# Side-chain replacements in a minibinder against a LAGLIDADG homing endonuclease

The target was a homing endonuclease LAGLIDADG domain-containing protein from Oscillospiraceae, possibly a single domain of it. The site comprised two helical stretches, an adjoining loop and the amino terminus. The binder was a two-helix protein of 64 residues. All structures and binding changes described here were computed, not observed experimentally.

Target: MKMNKEVCSFMNTISYIMRSDGYYLLHVSKKDDVNRHKILAGYYDDKYVYFIPSVVIAANDMVSFAEKERKVNMQRVLRQLARWSFIKSTKHKSGEVRYRLEKRIGKTRYRYITFHKNIFLIWIAKEMLGWV

Starting binder: MTEMEELQAELVKAIYKLMATLEKLANTSSPEEKKRYRKEIKEIKKELQKLYPRFDELMEEQSD

This is the structural model for those sequences.
Amino acid sequence: MKMNKEVCSFMNTISYIMRSDGYYLLHVSKKDDVNRHKILAGYYDDKYVYFIPSVVIAANDMVSFAEKERKVNMQRVLRQLARWSFIKSTKHKSGEVRYRLEKRIGKTRYRYITFHKNIFLIWIAKEMLGWV
Amino acid sequence: MTEMEELQAELVKAIYKLMATLEKLANTSSPEEKKRYRKEIKEIKKELQKLYPRFDELMEEQSD
Repeated sequence: MKMNKEVCSFMNTISYIMRSDGYYLLHVSKKDDVNRHKILAGYYDDKYVYFIPSVVIAANDMVSFAEKERKVNMQRVLRQLARWSFIKSTKHKSGEVRYRLEKRIGKTRYRYITFHKNIFLIWIAKEMLGWV
Repeated sequence: MTEMEELQAELVKAIYKLMATLEKLANTSSPEEKKRYRKEIKEIKKELQKLYPRFDELMEEQSD
């Protein structure tokens, strides 16, 4: 069975953001190192990349529109990514699963799509081996 | 810890070993060390070629 087209599209957007000169990520310890000429896509530490959902979703929407594809159902995509342990999730007392997790970075508390950093290593190495 | 999480850990370990060996290869001028590192790289690539099909299989099994 092939990987879901929506999930593949979203992962390609994430990979693009990670490689693009138009976006940047800040280490959580250097949160004040703002670059006015690039779009801040999120933060990272040793274990995780914390993506700003509005930025990533907008980037994916732009790609989908340009390719004349339907908008991705973000909840469905995030559920699948959590199922594969690509992103962290938490279970609320109600039984609801949350895929955008609160984190305080400096004075700002926000909800991020929290990727295990190592997934990008696995994904990039797969491409280098010609496995994609 | 799930099978997917364990496999991800194995993949990461092998990839870091590959990266470290590639760095050693780039930083040596010894032909003997180069030959050894190239052999080690080949073995690590074989390991990855066994792990990635299982990774893809698990993703398929856990797809909607």

Each step modified the best design so far and was compared with it. Replaced residues always belong to the binder, and their contact partners to the target.

## Step 1. Tyr52Gln

Tyr52, in helix 2, packed against Ile122, Lys126 and Trp131 and hydrogen-bonded to the backbone of Ile122 and Lys126. The predicted outcome of Tyr52Gln was a large loss of binding, and it was discarded. Glutamine kept only the Trp131 contact, probably being too short and flexible to reproduce the packing and hydrogen bonding of a phenolic ring.

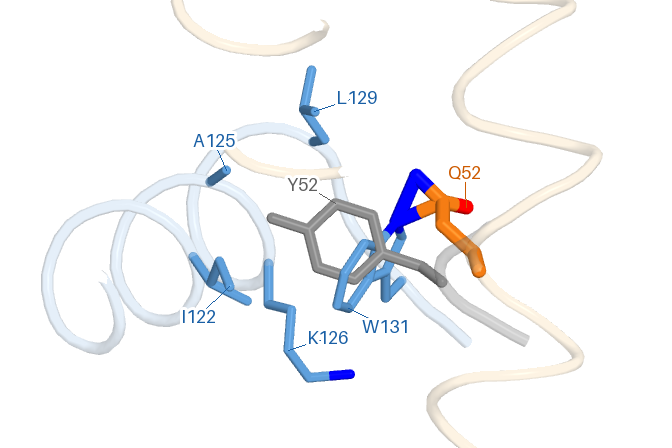
Tyr52Gln beside target Ile122, Lys126 and Trp131, with the old side chain in gray, the new one in orange and target residues in blue. Here and below, any dashes link polar atoms that lie close in one sampled model; some don't hold up in repeat predictions, and the text doesn't count them.

## Step 2. Tyr16Trp, Pro53Met, Phe55Ala, Ser63Tyr

Tyr16 in helix 1 rested on Leu121. In helix 2, Pro53 met Trp131 and Phe55 met Phe86 and Ile122, while Ser63 in the tail grazed Gln80, Arg83 and Trp84. The complex was predicted to be far looser, and the set was dropped. No reliable pose emerged. Removing the Phe55 ring may have left a hydrophobic gap, but this was not tested alone.

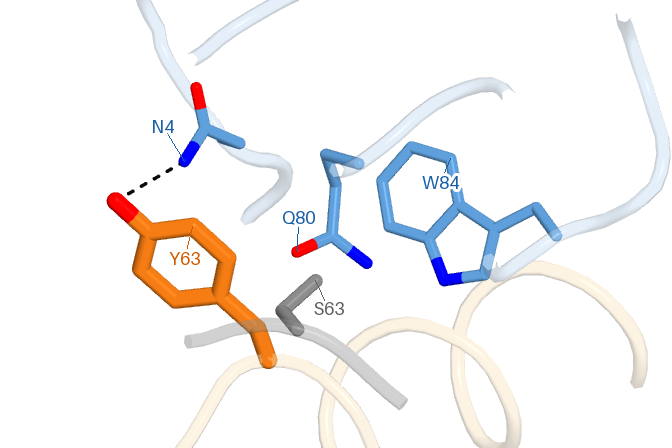
Ser63Tyr with target Asn4, Gln80 and Trp84.

## Step 3. Asp56Phe

Asp56, in helix 2, formed a salt bridge with Lys126. The prediction was a large loss of affinity, so aspartate stayed. Phenylalanine lay against Trp123 and Lys126, and binder Leu48 lost contact with Leu129. The added nonpolar contact apparently could not make up for the charge pair.

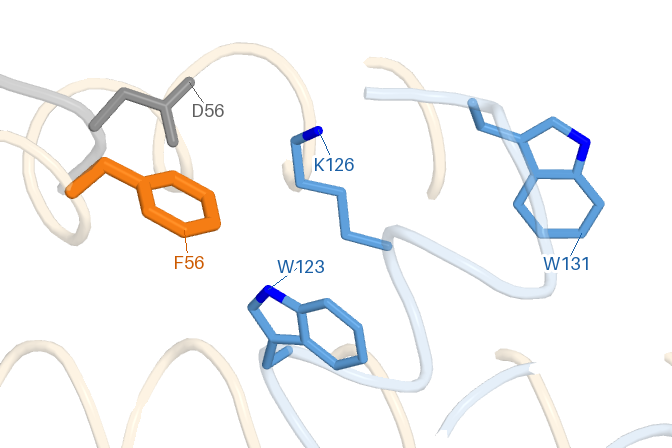
Asp56Phe with target Trp123, Lys126 and Trp131.

## Step 4. Gln62Leu

Gln62, at the end of helix 2, made a backbone hydrogen bond with Gln80. Binding was expected to rise with leucine, and this variant became the best design so far. Leu62 kept that bond, added a backbone hydrogen bond with Arg83 and packed against Trp84. A nonpolar side chain probably suited the indole surface and helped seat the helix end.

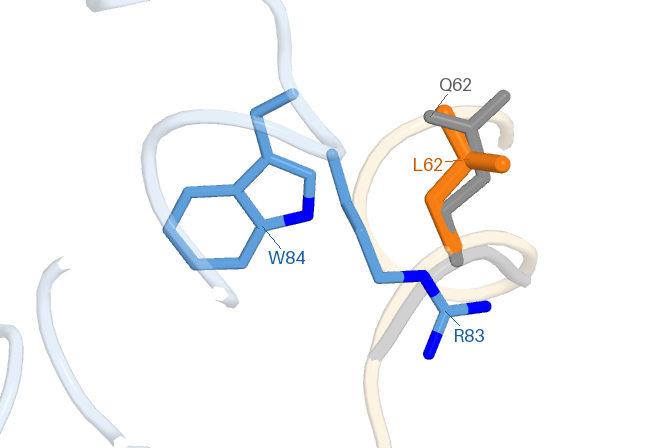
Gln62Leu with target Arg83 and Trp84.

## Step 5. Ile15His, Lys45Gln, Leu48Asn, Asp56Lys

Ile15 in helix 1 contacted Leu121, Ile122 and Ala125. In helix 2, Lys45 and Leu48 touched Leu129, and Asp56 paired with Lys126. The variant was computed to bind much more loosely and was set aside. It could not be placed with confidence. Polar groups facing a hydrophobic patch and a positive charge facing Lys126 were both plausible causes.

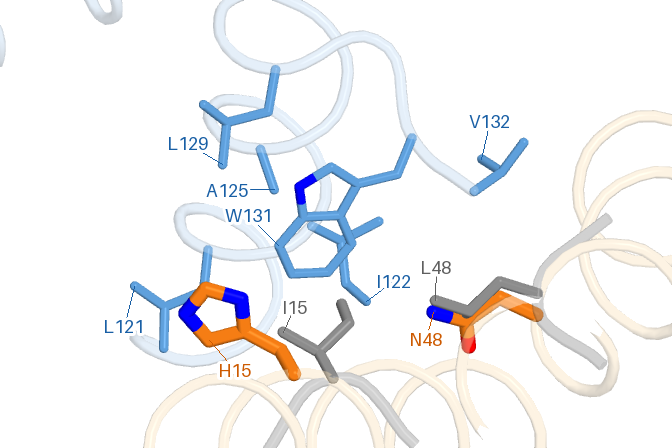
Ile15His and Leu48Asn with target Leu121, Ile122, Ala125 and Leu129.

## Step 6. Gln8Met, Lys45Gln, Tyr52Phe, Leu62Ile

Gln8 in helix 1 hydrogen-bonded to the Trp84 backbone and packed on Ile119 and Ile122. Lys45 touched Leu129, Tyr52 bonded to the backbone of Ile122 and Lys126, and Leu62 lay on Trp84. The predicted result was a large loss of binding, and none was kept. Ile62 preserved the leucine's contacts, whereas Gln45 had no persistent partner. Met8 and Phe52 still packed but lacked the hydrogen bonds, suggesting that shape alone was insufficient at one or both positions.

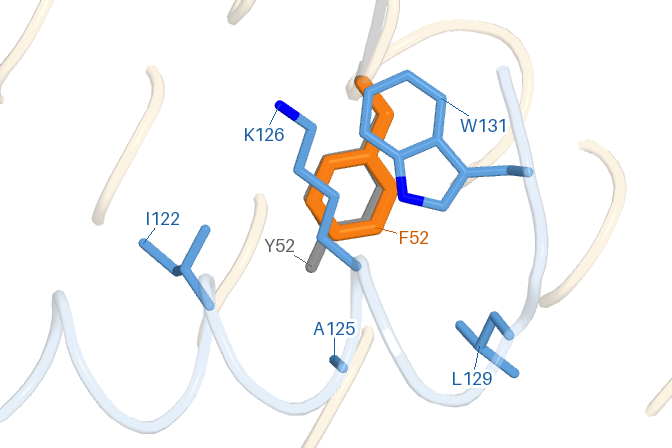
Tyr52Phe with target Ile122, Ala125, Lys126 and Trp131.

## Step 7. Leu7Val, Glu10Gln, Glu33Asn, Pro53Ala

Leu7 and Glu10 lay in helix 1, and Glu33 and Pro53 in helix 2. None made lasting target contact in the best design so far. The complex was predicted to be tighter, and all four replacements were carried forward. The new residues also stayed clear of the target, so contacts did not explain the gain. Removing a helical proline or reducing negative charge might have helped, but neither was isolated.

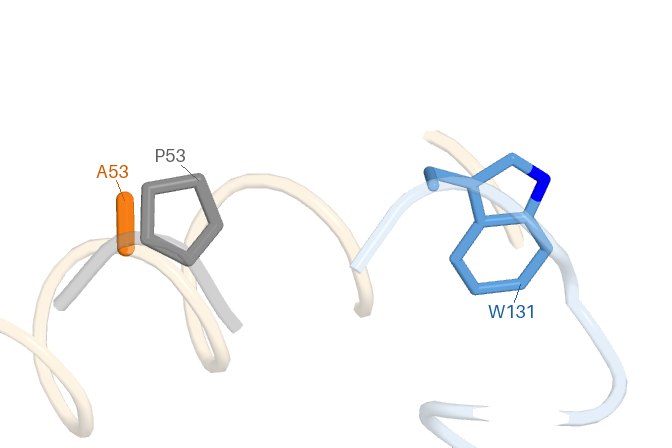
Pro53Ala with target Trp131.

## Step 8. Leu18Phe, Phe55Tyr, Glu60Asp, Glu61Arg

Leu18 in helix 1 brushed Leu129. In helix 2, Phe55 contacted Phe86 and Ile122, Glu60 touched Met1 and bonded to the Lys2 backbone, and Glu61 skimmed Arg83. Predicted affinity dropped sharply, and the set was discarded. Phe18 packed on Leu129 and Asp60 added a bond to the Met1 backbone, but Tyr55 lost Phe86. Binder Met4 also lost its packing on Trp84, and binder Gln8 and Met59 their hydrogen bonds to it. Disturbance around Trp84 probably outweighed the peripheral additions.

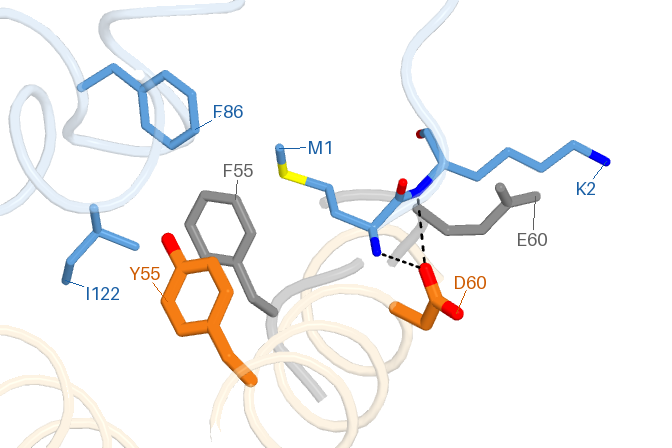
Phe55Tyr and Glu60Asp with target Met1, Lys2, Phe86 and Ile122.

## Step 9. Lys50Arg

Lys50, in helix 2, had no regular partner on the target. Binding was expected to hold with arginine, and the best design so far was unchanged. Arg50 likewise made no lasting contact, consistent with a charge-preserving exchange outside the interface.

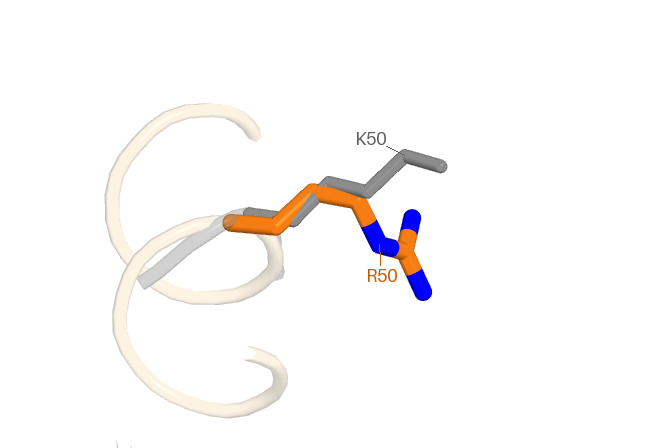
Lys50Arg, with no target residue near enough to be drawn.

## Step 10. Val12Thr

Val12, in helix 1, packed against Asn118 and Ile122. The threonine variant was about the same in predicted binding, and valine was retained. Thr12 kept Asn118 but lost Ile122. Its similar branched shape, next to a polar target residue, may explain the tolerance.

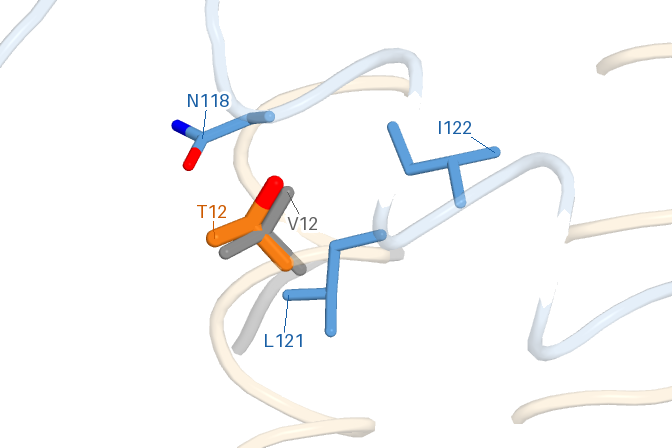
Val12Thr with target Asn118, Leu121 and Ile122.

## Step 11. Gln8Tyr, Leu11Met, Ile15Tyr, Glu60Leu

Gln8, Leu11 and Ile15 all met Ile122 from helix 1, while Gln8 bonded to the backbone of Trp84 and Glu60 to that of Lys2. The computed outcome was a large loss of binding, and the set was not adopted. The pose was too uncertain to assign contacts. Two bulky rings may have crowded the face of helix 1, although the causes could not be separated.

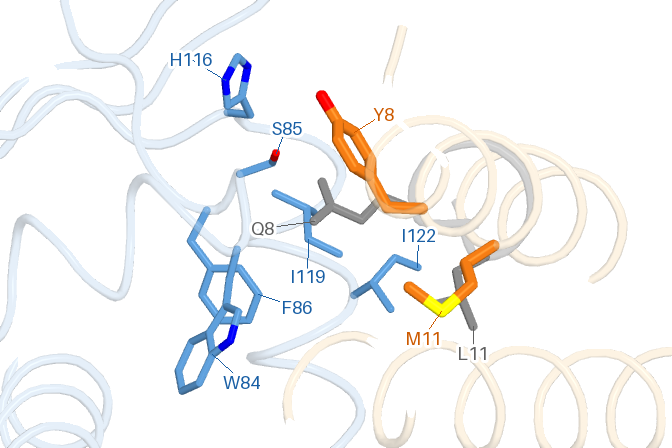
Gln8Tyr and Leu11Met with target Trp84, Phe86, Ile119 and Ile122.

## Step 12. Asp56Glu

Asp56 still formed its salt bridge with Lys126. The complex bearing glutamate was predicted to be about as tight, and aspartate remained. Glu56 preserved the bridge, and binder Ser63 gained a hydrogen bond to target Asn4. Together with step 3, this suggested that negative charge mattered more here than exact length.

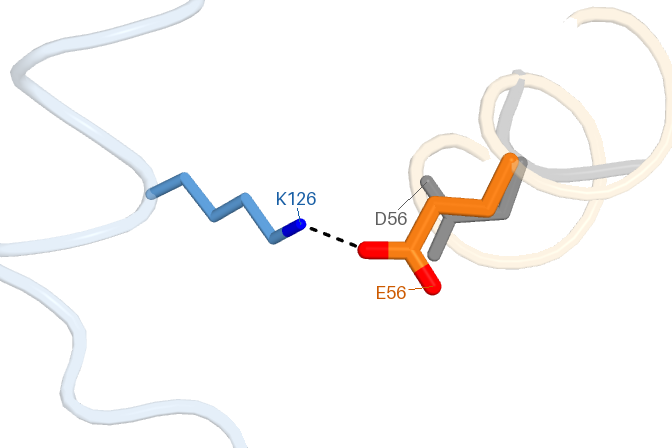
Asp56Glu with target Lys126.

## Step 13. Leu11Phe, Glu60Asp, Glu61Arg, Asp64Glu

Leu11 rested on Ile122, Glu60 engaged Met1 and Lys2, and Glu61 grazed Arg83. The terminal Asp64 made a salt bridge with Arg83 and a backbone hydrogen bond with Gln80. The prediction was a steep decline in affinity, and the set was dropped. Phe11 reached Trp131, Glu64 added a bridge to Arg79, and helix 1 gained contacts with target Ser85. However, Asp60 only brushed Lys2, and binder Ile15 and Tyr52 both lost Ile122. The larger Phe11 may have displaced them from this central residue.

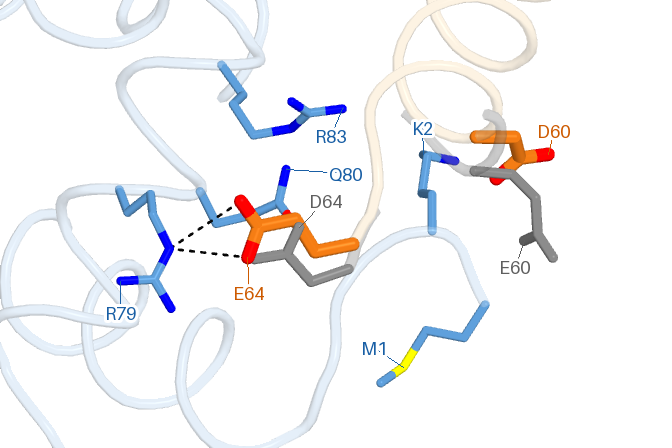
Asp64Glu and Glu60Asp with target Met1, Lys2, Arg79, Gln80 and Arg83.

## Step 14. Glu5Ile, Gln8Glu, Tyr16Gln, Leu48Met

Glu5 in helix 1 and Leu48 in helix 2 lightly touched Ser85 and Leu129, respectively. Gln8 bonded to the Trp84 backbone, and Tyr16 lay on Leu121. Binding was expected to fall steeply, and none was retained. Met48 reached Trp131, but Ile5 and Gln16 had no stable contact, binder Met4 left Trp84, and binder Leu62 lost its backbone bonds. Glu8 packed without the hydrogen bond, plausibly because a carboxylate cannot donate one to a backbone carbonyl.

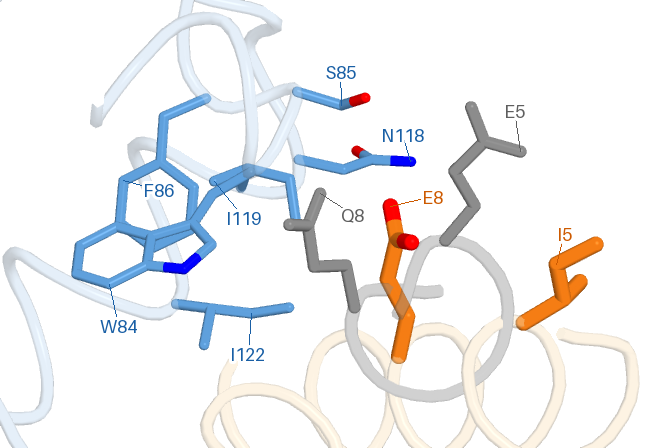
Gln8Glu and Glu5Ile with target Trp84, Ser85, Ile119 and Ile122.

## Step 15. Ile15Tyr, Leu18Val, Asp56Gln, Met59Val

Ile15 contacted Leu121, Ile122 and Ala125, Leu18 skimmed Leu129, and Asp56 paired with Lys126. Met59 in helix 2 packed among Met3, Trp84, Phe86 and Trp123. The variant was computed to be far looser and was discarded. Tyr15 lost Ile122, Val18 made no lasting contact, Gln56 formed no salt bridge, and binder Tyr52 lost its bond to Lys126. Val59 kept only Trp84, apparently too short to fill the pocket. Any of these losses could have contributed.

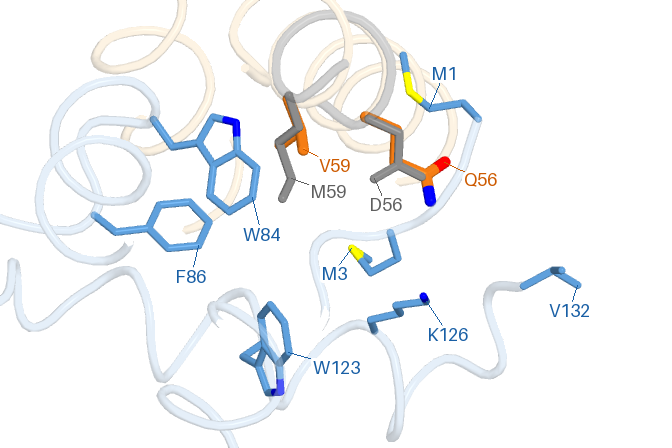
Met59Val and Asp56Gln with target Met3, Trp84, Phe86, Trp123 and Lys126.

## Step 16. Leu18Trp, Asp56Trp, Glu60Met, Leu62Arg

Leu18 bordered Leu129, Asp56 bridged to Lys126, Glu60 bonded to the Lys2 backbone, and Leu62 packed on Trp84. The predicted outcome was a large loss of binding, and the set was left behind. No dependable pose was found. Removing two acids and placing arginine near Arg83 probably suited this basic surface poorly.

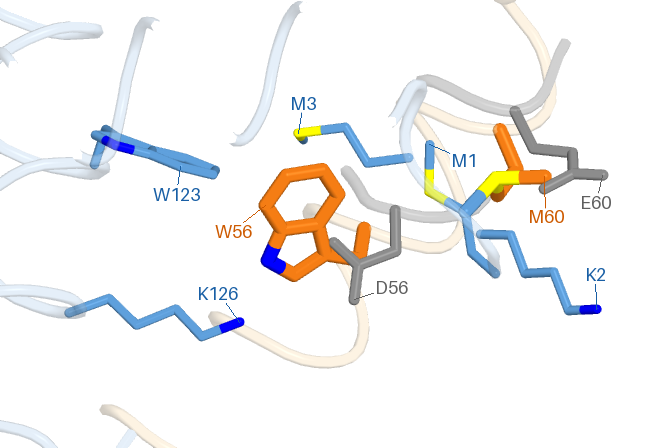
Asp56Trp and Glu60Met with target Met1, Lys2, Trp123 and Lys126.

## Step 17. Glu5Arg, Leu18Ile, Leu62Val, Asp64Gln

Glu5 and Leu18 made glancing contacts with Ser85 and Leu129, respectively. Leu62 and Asp64 held the binder's tail against Gln80, Arg83 and Trp84. The complex was predicted to be much looser, and the variant was not kept. Arg5 packed on Ser85, but Ile18, Val62 and Gln64 had no persistent contacts. A shorter side chain at 62 and a neutral one at 64 may together have released the tail.

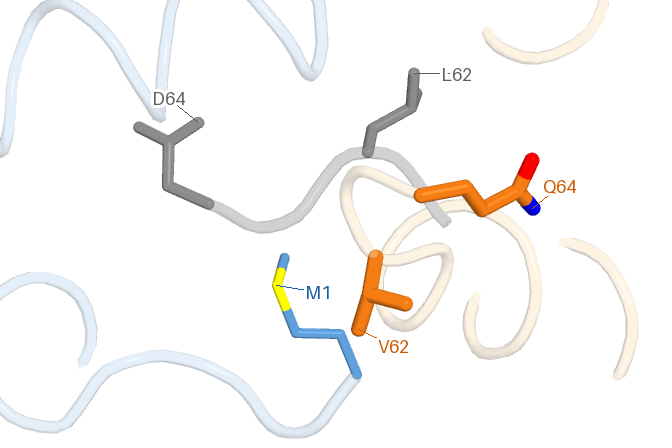
Leu62Val and Asp64Gln with target Met1, the previous binder superposed on the new pose.

## Final design

The best design overall came from step 7 and carried Leu7Val, Glu10Gln, Glu33Asn, Pro53Ala and Gln62Leu. It was predicted to bind better than the starting binder, with a confidently modelled interface.

Final binder: MTEMEEVQAQLVKAIYKLMATLEKLANTSSPENKKRYRKEIKEIKKELQKLYARFDELMEELSD

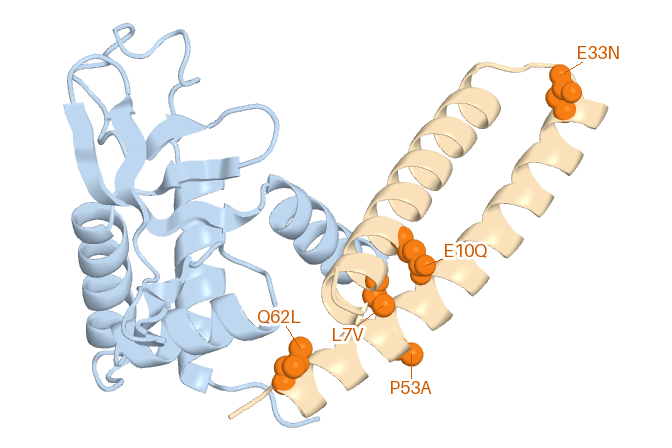
The final complex, with the target in pale blue, the binder in pale orange and side chains differing from the start as orange spheres.

## What the predictions favored

The predictions favored hydrophobic packing around target Ile122 and Trp84, secured by hydrogen bonds to the target backbone. Single replacements gave the clearest evidence on the binder: tyrosine was preferred to glutamine at 52, either acid served at 56 opposite target Lys126, and leucine improved on glutamine at 62 beside target Trp84. Position 12 accepted valine or threonine, and position 50 lysine or arginine.

Combined replacements supported, less directly, keeping the binder's hydrogen-bond donor Gln8, aliphatic Leu11 and Ile15, aromatic Tyr16 and Phe55, pocket-filling Met59, and acidic Glu60 and Asp64. The predictions argued against crowding target Ile122, shortening side chains that pack against the target, and removing acids that face its basic residues. New contacts at the rim did not compensate when these central interactions were lost.